The binder covers a surface of a Micromonosporaceae DUF4265 domain-containing protein where loops, strands and a short helix present aromatic rings and prolines among charged, mostly acidic, side chains. It is a 93-residue minibinder that meets this surface mainly with its second and third helices. All structures and outcomes here are computed predictions, untested by experiment.

Target sequence: MHYVHVEAVRWIDEDWPGWVEVHLNEADGTVVSLIDKVPVFDDADRLAPGVEFPVGLEFPCDVLEWARDQVGNRLAVIRLHFSVEDENGRTIFTVGASTLTSRP

Starting binder: GIAEEIAEAIIEMAKTTDSKEIKELKDRLFELMEEEFPDKKDAANKIIMFILKLLYGDITDEEFDELLDIIEEELDGEDAEILIEALKEVKKQ

Predicted starting complex, target first:
């Protein structure tokens, strides 16, 4: 199971279920904004009222393809779980492999 | 009842691969959970988080047991049985 590092950066709405903005960094330097409900992002109970941002999160994803850039750095084309989308409806992103972890 | 509607949404989400339909069912799940658990919002969020992990195969056996325990604790026996039956069916794939 693969996880990508993301950061929650602010509350959009603190009323239940809670809405947060989360940033995902693409390999090309693009900062992707993901807005969704707290239970979608927070399996480790890190997003409580009064938390100080940014909050690092590990978000589940599928690796669709491994690649390398021109320098030789490893990249991954990933699809986010739970139907999380950016503001343009994208669910597939290219990230540096160093932002991924895997769990057994 | 509402427990049956939640169970149907979970089963339908498990069968569907269209991301737009999944997003609509996800929104409906949050609405139904708010209605079923109006005074137990922390429990509702935790149940939703575990259901999402179940649907994507991210849930551990320990987390699945915790999900069932929360449902048994928070719902009366008939509603709890309806949800638990649906969750076990989805876990089997």
């Amino acid at each position: 199971m693969h996880y990508v590092h993301v950061e929650a950066v602010r509350w959009i709405d603190e009323d239940w279920p809670g809405w947060v903005e989360v940033h995902l960094n693409e390999a090309d330097g693009t900062v992707v904004s993901l807005i969704d409900k707290v239970p979608v992002f927070d399996d480790a109970d890190r997003l409580a009222p009064g938390v100080e941002f940014p909050v690092g999160l590990e978000f589940p994803c599928d690796v669709l393809e491994w690649a390398r850039d021109q320098v030789g750095n490893r990249l991954a084309v990933i699809r986010l779980h739970f139907s999380v989308e950016d503001e343009n409806g994208r669910t597939i992103f290219t990230v540096g492999a160093s932002t991924l972890t895997s769990r057994p | 009842g509402i427990a049956e509607e939640i169970a149907e949404a979970i089963i339908e989400m498990a069968k569907t691969t269209d991301s737009k339909e999944i997003k609509e069912l996800k929104d409906r799940l949050f609405e139904l959970m708010e209605e079923e658990f109006p005074d137990k919002k922390d429990a509702a969020n935790k149940i939703i988080m575990f259901i999402l992990k179940l649907l994507y195969g991210d849930i551990t056996d320990e987390e699945f047991d915790e999900l069932l325990d929360i449902i048994e604790e928070e719902l009366d026996g008939e509603d709890a049985e309806i949800l638990i039956e649906a969750l076990k069916e989805v876990k089997k794939q």

Each step swaps residues in the parent sequence, meaning the best binder so far, and is judged against it. Only improvements carry forward.

## Step 1: Lys26His + Met49Gln

Binder Lys26 forms a salt bridge with target Asp36 and hydrogen-bonds to the Phe82 backbone, while binder Met49 rests on target Pro39 and Asp43. The predicted binding outcome is a large loss. His26 merely touches target Phe82, and Gln49 keeps Pro39 and bonds to the Asp42 backbone. The lost lysine interactions are a plausible cause, though neither swap is isolated.

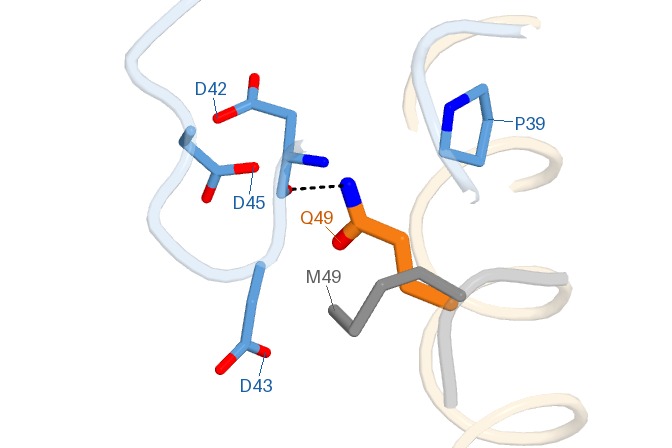
Met49Gln, with the old side chain gray, the new one orange, and target Pro39, Asp42, Asp43 and Asp45 blue. Dashes in these pictures mark polar contacts in a single prediction; the text follows the consensus of the predictions, so the two can differ.

## Step 2: Asp58Asn

Asp58, in a binder loop, touches target Met1. Modelled engagement is essentially unchanged. Asparagine makes the same contact, suggesting that the charge matters little here.

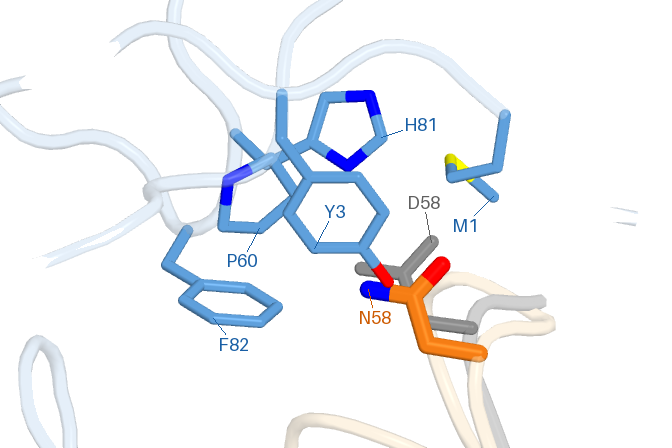
Asp58Asn near target Met1, Tyr3 and Pro60.

## Step 3: Phe30Gln

Binder Phe30, on helix 2, lies across target Pro17, Lys37, Pro39 and Val40. With this swap, predicted affinity decreases. Glutamine reaches only Pro17 and Lys37, and its polar amide probably covers this largely nonpolar patch poorly.

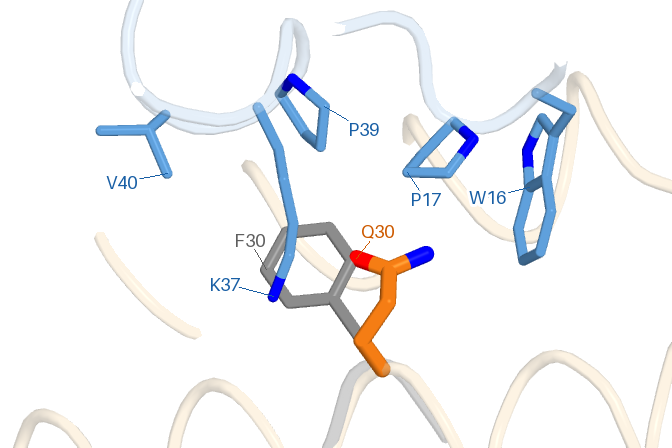
Phe30Gln beside target Pro17, Lys37, Pro39 and Val40.

## Step 4: Asn45Ser

Binder Asn45, on helix 3, hydrogen-bonds to target Trp16 and the Pro17 backbone, and sits against both residues and Pro39. Relative to the parent sequence, the predicted result is a gain. Serine keeps only the Trp16 hydrogen bond, so the contacts alone do not explain it; a smaller residue may let the helix settle more comfortably. Ser45 carries forward.

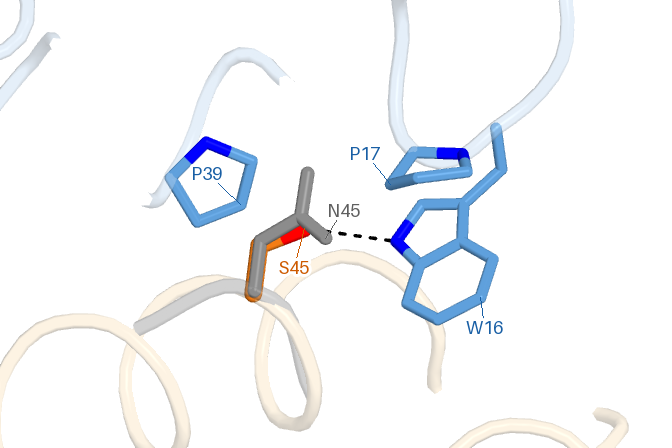
Asn45Ser beside target Trp16, Pro17 and Pro39.

## Step 5: Met49Gln + Tyr56Val

On binder helix 3, Met49 now touches target Asp43, while Tyr56 leans on target His81 and Phe82 and bonds to the latter's backbone. Computed engagement improves. Gln49 touches target Pro39 and hydrogen-bonds to Asp45 and the Asp42 backbone. Val56 meets target Pro60, His81 and Phe82, and binder Lys46 gains a salt bridge to target Asp45. An amide may suit the acidic loop, and compact valine may fit better against the rings, but the credit cannot be divided. Both swaps carry forward.

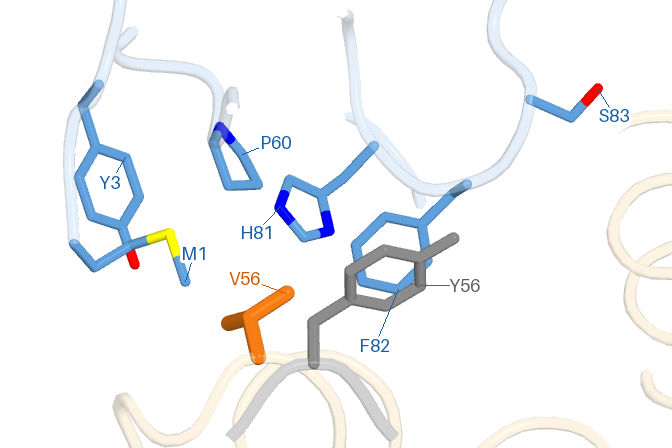
Tyr56Val near target Pro60, His81 and Phe82.

## Step 6: Lys26Ile + Ala44Gln

Binder Lys26 engages target Asp36, Val40 and the Phe82 backbone, and binder Ala44 touches target Trp16. Predicted affinity falls sharply. Gln44 still meets Trp16, but Ile26 contacts only Phe82. As in step 1, binder Lys23 picks up target Asp36, apparently without making up for the missing amine, though the bulkier Gln44 could also contribute.

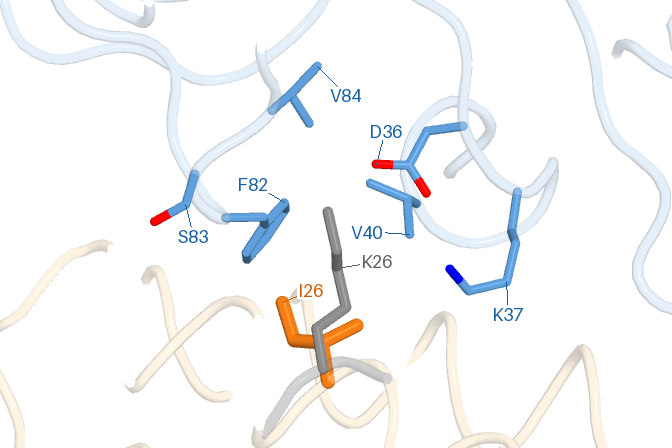
Lys26Ile near target Asp36, Val40 and Phe82.

## Step 7: Lys26Arg

Binder Lys26, which links target Asp36 to the Phe82 backbone, now changes alone. The modelled binding outcome is a loss. Arginine retains both links and adds packing against Phe82, while binder Ile22 loses target Ser83. Positive charge seems insufficient, and the larger guanidinium group may disturb the local fit.

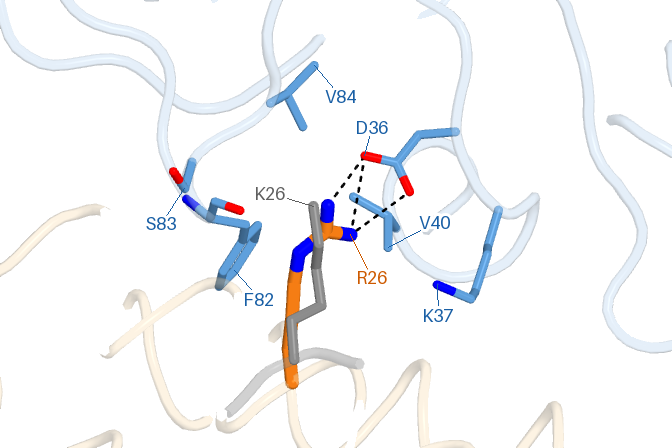
Lys26Arg near target Asp36, Phe82 and Ser83.

## Step 8: Ser19Glu + Leu52Phe

Binder Ser19 hydrogen-bonds to target Ser83 through both backbone and side chain, and binder Leu52 sits against target Val40 and Phe82. Predicted engagement is about the same. Glu19 trades the side-chain bond for a salt bridge to target Arg79 and a bond to Thr91, while Phe52 adds target Pro39. The new polar contacts may only repay the cost of displacing water.

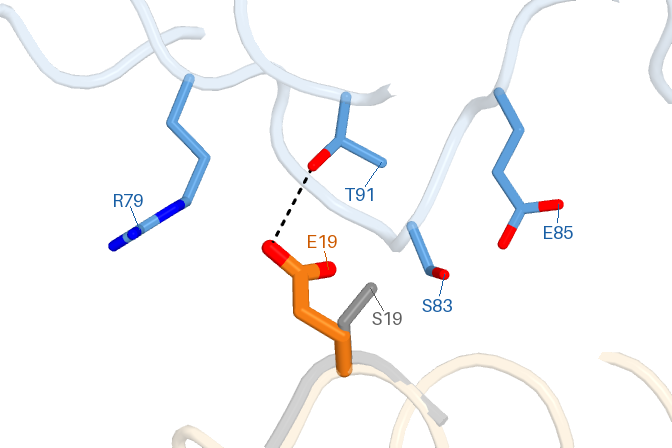
Ser19Glu near target Arg79, Ser83 and Thr91.

## Step 9: Ile48Leu

Ile48, on binder helix 3, contacts target Trp16 and Pro39. Expected affinity holds. Leucine keeps only Trp16, and binder Lys26 slips off target Val40, so a similar hydrophobic residue seems adequate despite small packing losses.

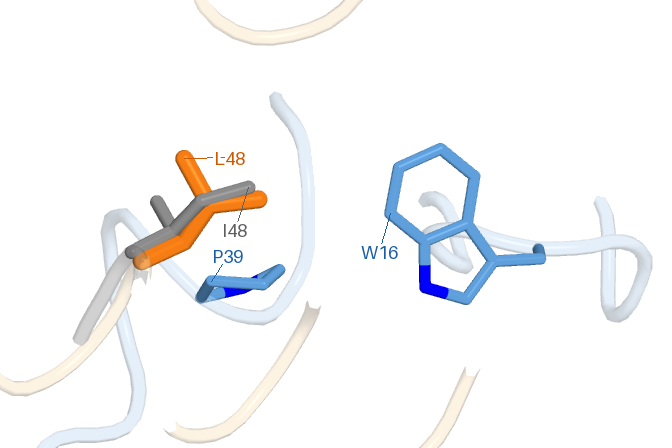
Ile48Leu beside target Trp16 and Pro39.

## Step 10: Phe50Leu + Leu52Phe

Binder Phe50 has no lasting contact with the target, whereas Leu52 meets target Val40 and Phe82. Against the parent sequence, the prediction is a wash. Leu50 stays out of the interface and Phe52 again adds target Pro39, suggesting room for a ring but little reward.

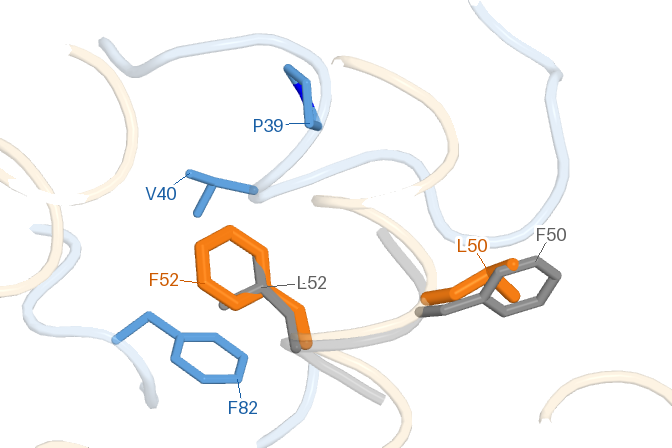
Phe50Leu + Leu52Phe with target Pro39, Val40 and Phe82.

## Step 11: Lys41Met + Val56Phe

Binder Lys41 lies against target Trp16 and bonds to it through its backbone, while binder Val56 touches target Pro60, His81 and Phe82. Modelled engagement is far worse. Met41 preserves its contacts, but Phe56 misses Pro60, and binder Ser19 loses its bonds to target Ser83. A bulky ring at position 56 may shift the binder, although the paired swap leaves this uncertain.

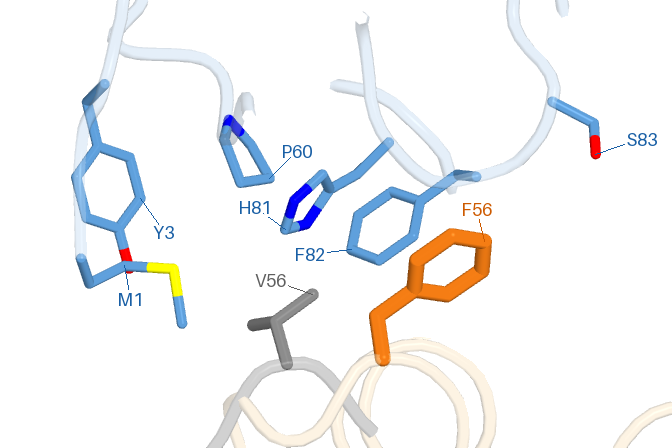
Val56Phe near target Pro60, His81 and Phe82.

## Step 12: Phe30Tyr + Leu52Ala

Binder Phe30 covers the target patch around Pro39 and Val40, and binder Leu52 spans target Val40 and Phe82. Computed affinity drops steeply. Tyr30 keeps the ring's contacts and adds a bond to the Val40 backbone, while Ala52 and binder Lys26 lose Val40. Burying a hydroxyl, opening a cavity or both could be responsible.

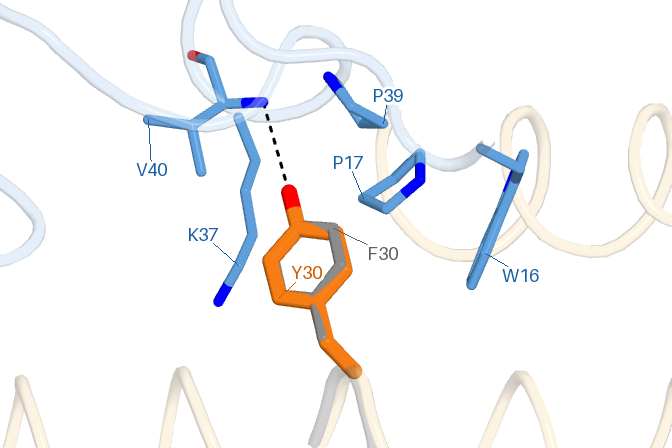
Phe30Tyr beside target Pro17, Lys37, Pro39 and Val40.

## Step 13: Phe30Trp + Lys41Ile

Binder Phe30 rests on target Pro17, Lys37, Pro39 and Val40, and binder Lys41 on target Trp16. The predicted result is a large loss. Ile41 retains its contacts, but Trp30 misses Val40, and the salt bridge from binder Asp27 to target Lys37 breaks. The indole may be too large for this site, though it is not tested alone.

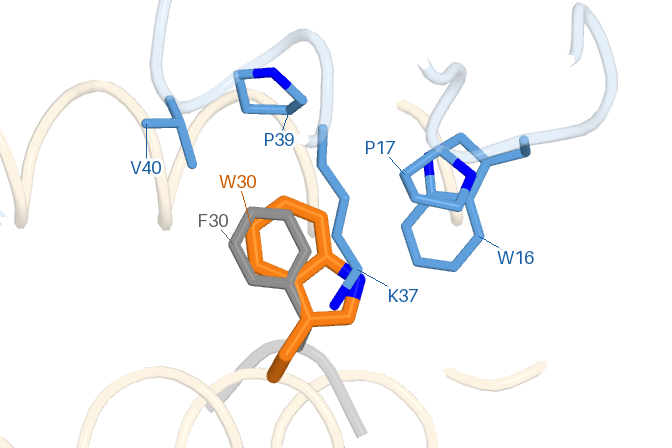
Phe30Trp beside target Pro17, Lys37, Pro39 and Val40.

## Step 14: Lys41Phe

Lys41, on binder helix 3, meets target Trp16 through packing and a backbone hydrogen bond. Predicted engagement shows no real change. Phenylalanine keeps both, as methionine and isoleucine do. This apparent tolerance points toward positions 56 and 30 as the trouble in steps 11 and 13.

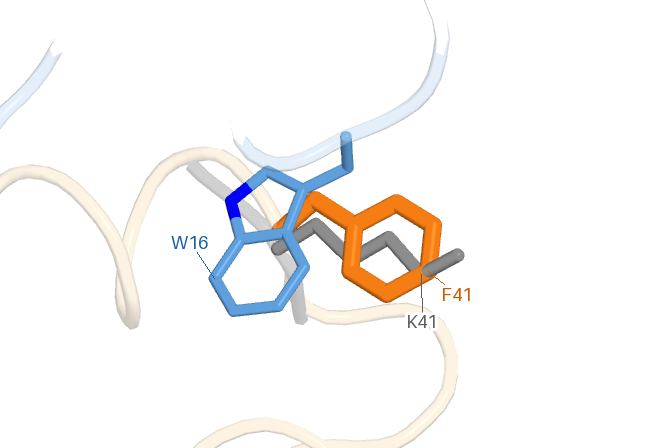
Lys41Phe beside target Trp16.

## Step 15: Ile22Leu + Phe30Leu

On binder helix 2, Ile22 contacts target Phe82 and Ser83, and Phe30 covers the patch around target Pro39. Modelled affinity decreases greatly. Leu22 only grazes its partners, Leu30 retains just target Lys37, and binder Asp27 loses its salt bridge. Leucine probably cannot replace the ring's broad face, and looser packing at position 22 may add to the cost.

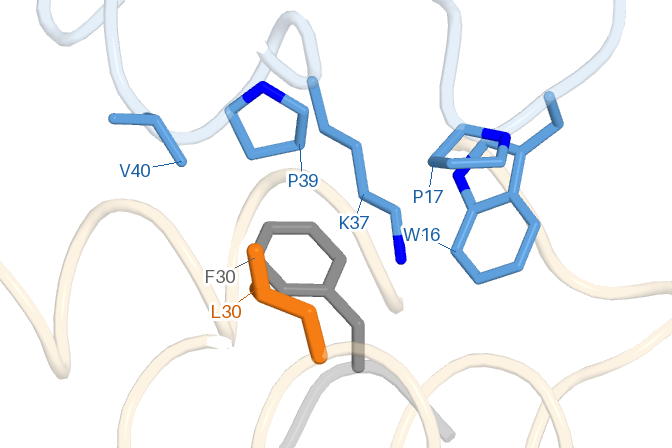
Phe30Leu near target Pro17, Lys37, Pro39 and Val40.

## Step 16: Phe64Leu

Phe64, on binder helix 4, makes no sustained contact with the target. The computed binding outcome is a wash. Leucine makes none either, and the fold presumably accommodates it.

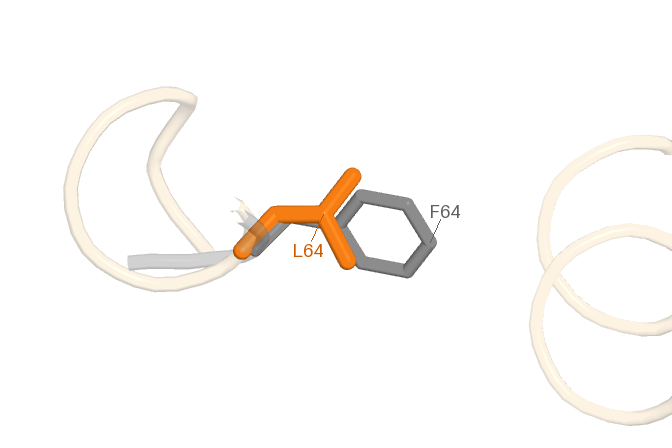
Phe64Leu, with no target residue near enough to draw.

## Step 17: Ser19Gln + Lys26Glu

Binder Ser19 bonds to target Ser83, and binder Lys26 engages target Asp36, Val40 and the Phe82 backbone. Predicted engagement suffers badly. Gln19 still bonds to Ser83. Glu26 pairs with target Lys37 but gives up the lysine's contacts and puts a negative charge beside Asp36, making it the likelier cause.

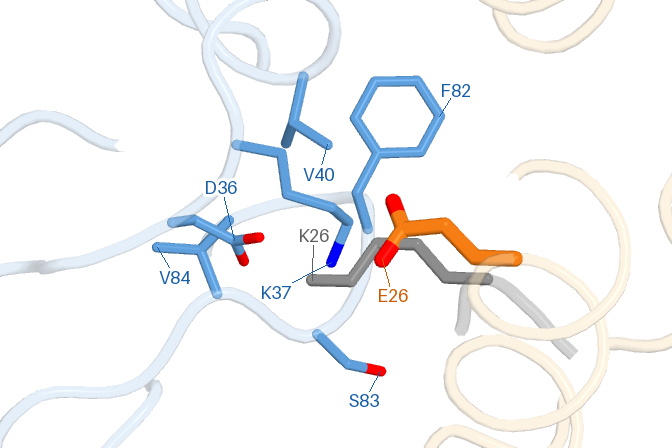
Lys26Glu near target Asp36, Lys37 and Phe82.

## Step 18: Ser19Glu

Ser19, which ties binder helix 2 to target Ser83, now changes alone. Expected affinity holds. Glutamate keeps the backbone bond and replaces the side-chain bond with a salt bridge to target Arg79, apparently an even trade.

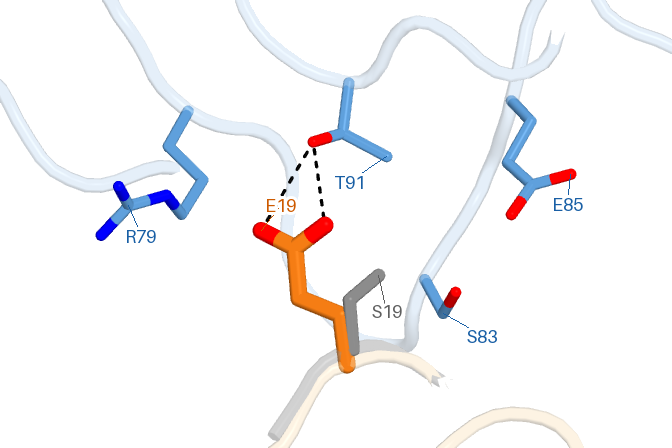
Ser19Glu near target Arg79, Ser83 and Glu85.

## Step 19: Ile48Met + Lys53Ile

Binder Ile48 sits against target Trp16 and Pro39, and binder Lys53 against target Asp43. Compared with the parent sequence, the predicted loss is large. The binder adopts a different pose, with Met48 out of steady contact and Ile53 on target Pro39, Val40 and Phe82. The new hydrophobic residue at 53 may favor this rearrangement, but neither swap can be singled out.

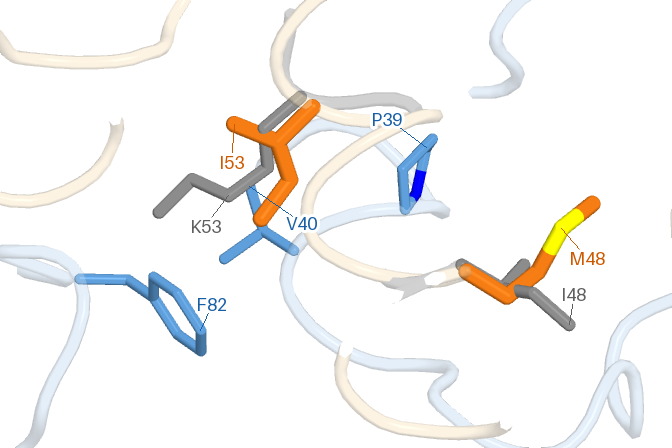
Ile48Met + Lys53Ile near target Pro39, Val40 and Phe82, with the old binder laid onto the new pose.

## The resulting design

The best design comes from step 5 and carries Asn45Ser + Met49Gln + Tyr56Val. It is predicted to bind far better than the starting binder, with a confidently modelled interface.

Final binder: GIAEEIAEAIIEMAKTTDSKEIKELKDRLFELMEEEFPDKKDAASKIIQFILKLLVGDITDEEFDELLDIIEEELDGEDAEILIEALKEVKKQ

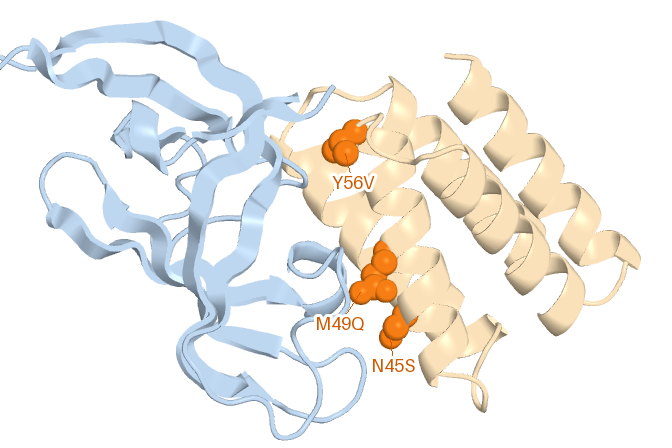
The final complex, with the target pale blue, the binder pale orange and the side chains changed from the start as orange spheres.

## What this target wants

On binder helix 2, the predictions favor lysine at 26, linking target Asp36 to the Phe82 backbone, and phenylalanine at 30, covering target Pro17, Lys37, Pro39 and Val40. Every design that replaces either fares worse, even with arginine at 26, though most include a second swap.

On helix 3, they favor a small hydrogen-bonding serine at 45 beside target Trp16, and the combination of glutamine at 49 by the acidic loop with compact valine at 56 by target His81 and Phe82. Hydrophobic packing comes from isoleucine or leucine at 48 and leucine or phenylalanine at 52. Binder positions 19, 41, 50, 58 and 64 each tolerate a change without benefit.

The predictions argue against an acid facing target Asp36 and against reshaping the ring at 30. Less certainly, since the evidence comes from paired swaps, they discourage alanine at 52, a large ring at 56, and methionine at 48 together with isoleucine at 53. Throughout, they appear to reward side chains that fit their sites more than side chains that simply add contacts.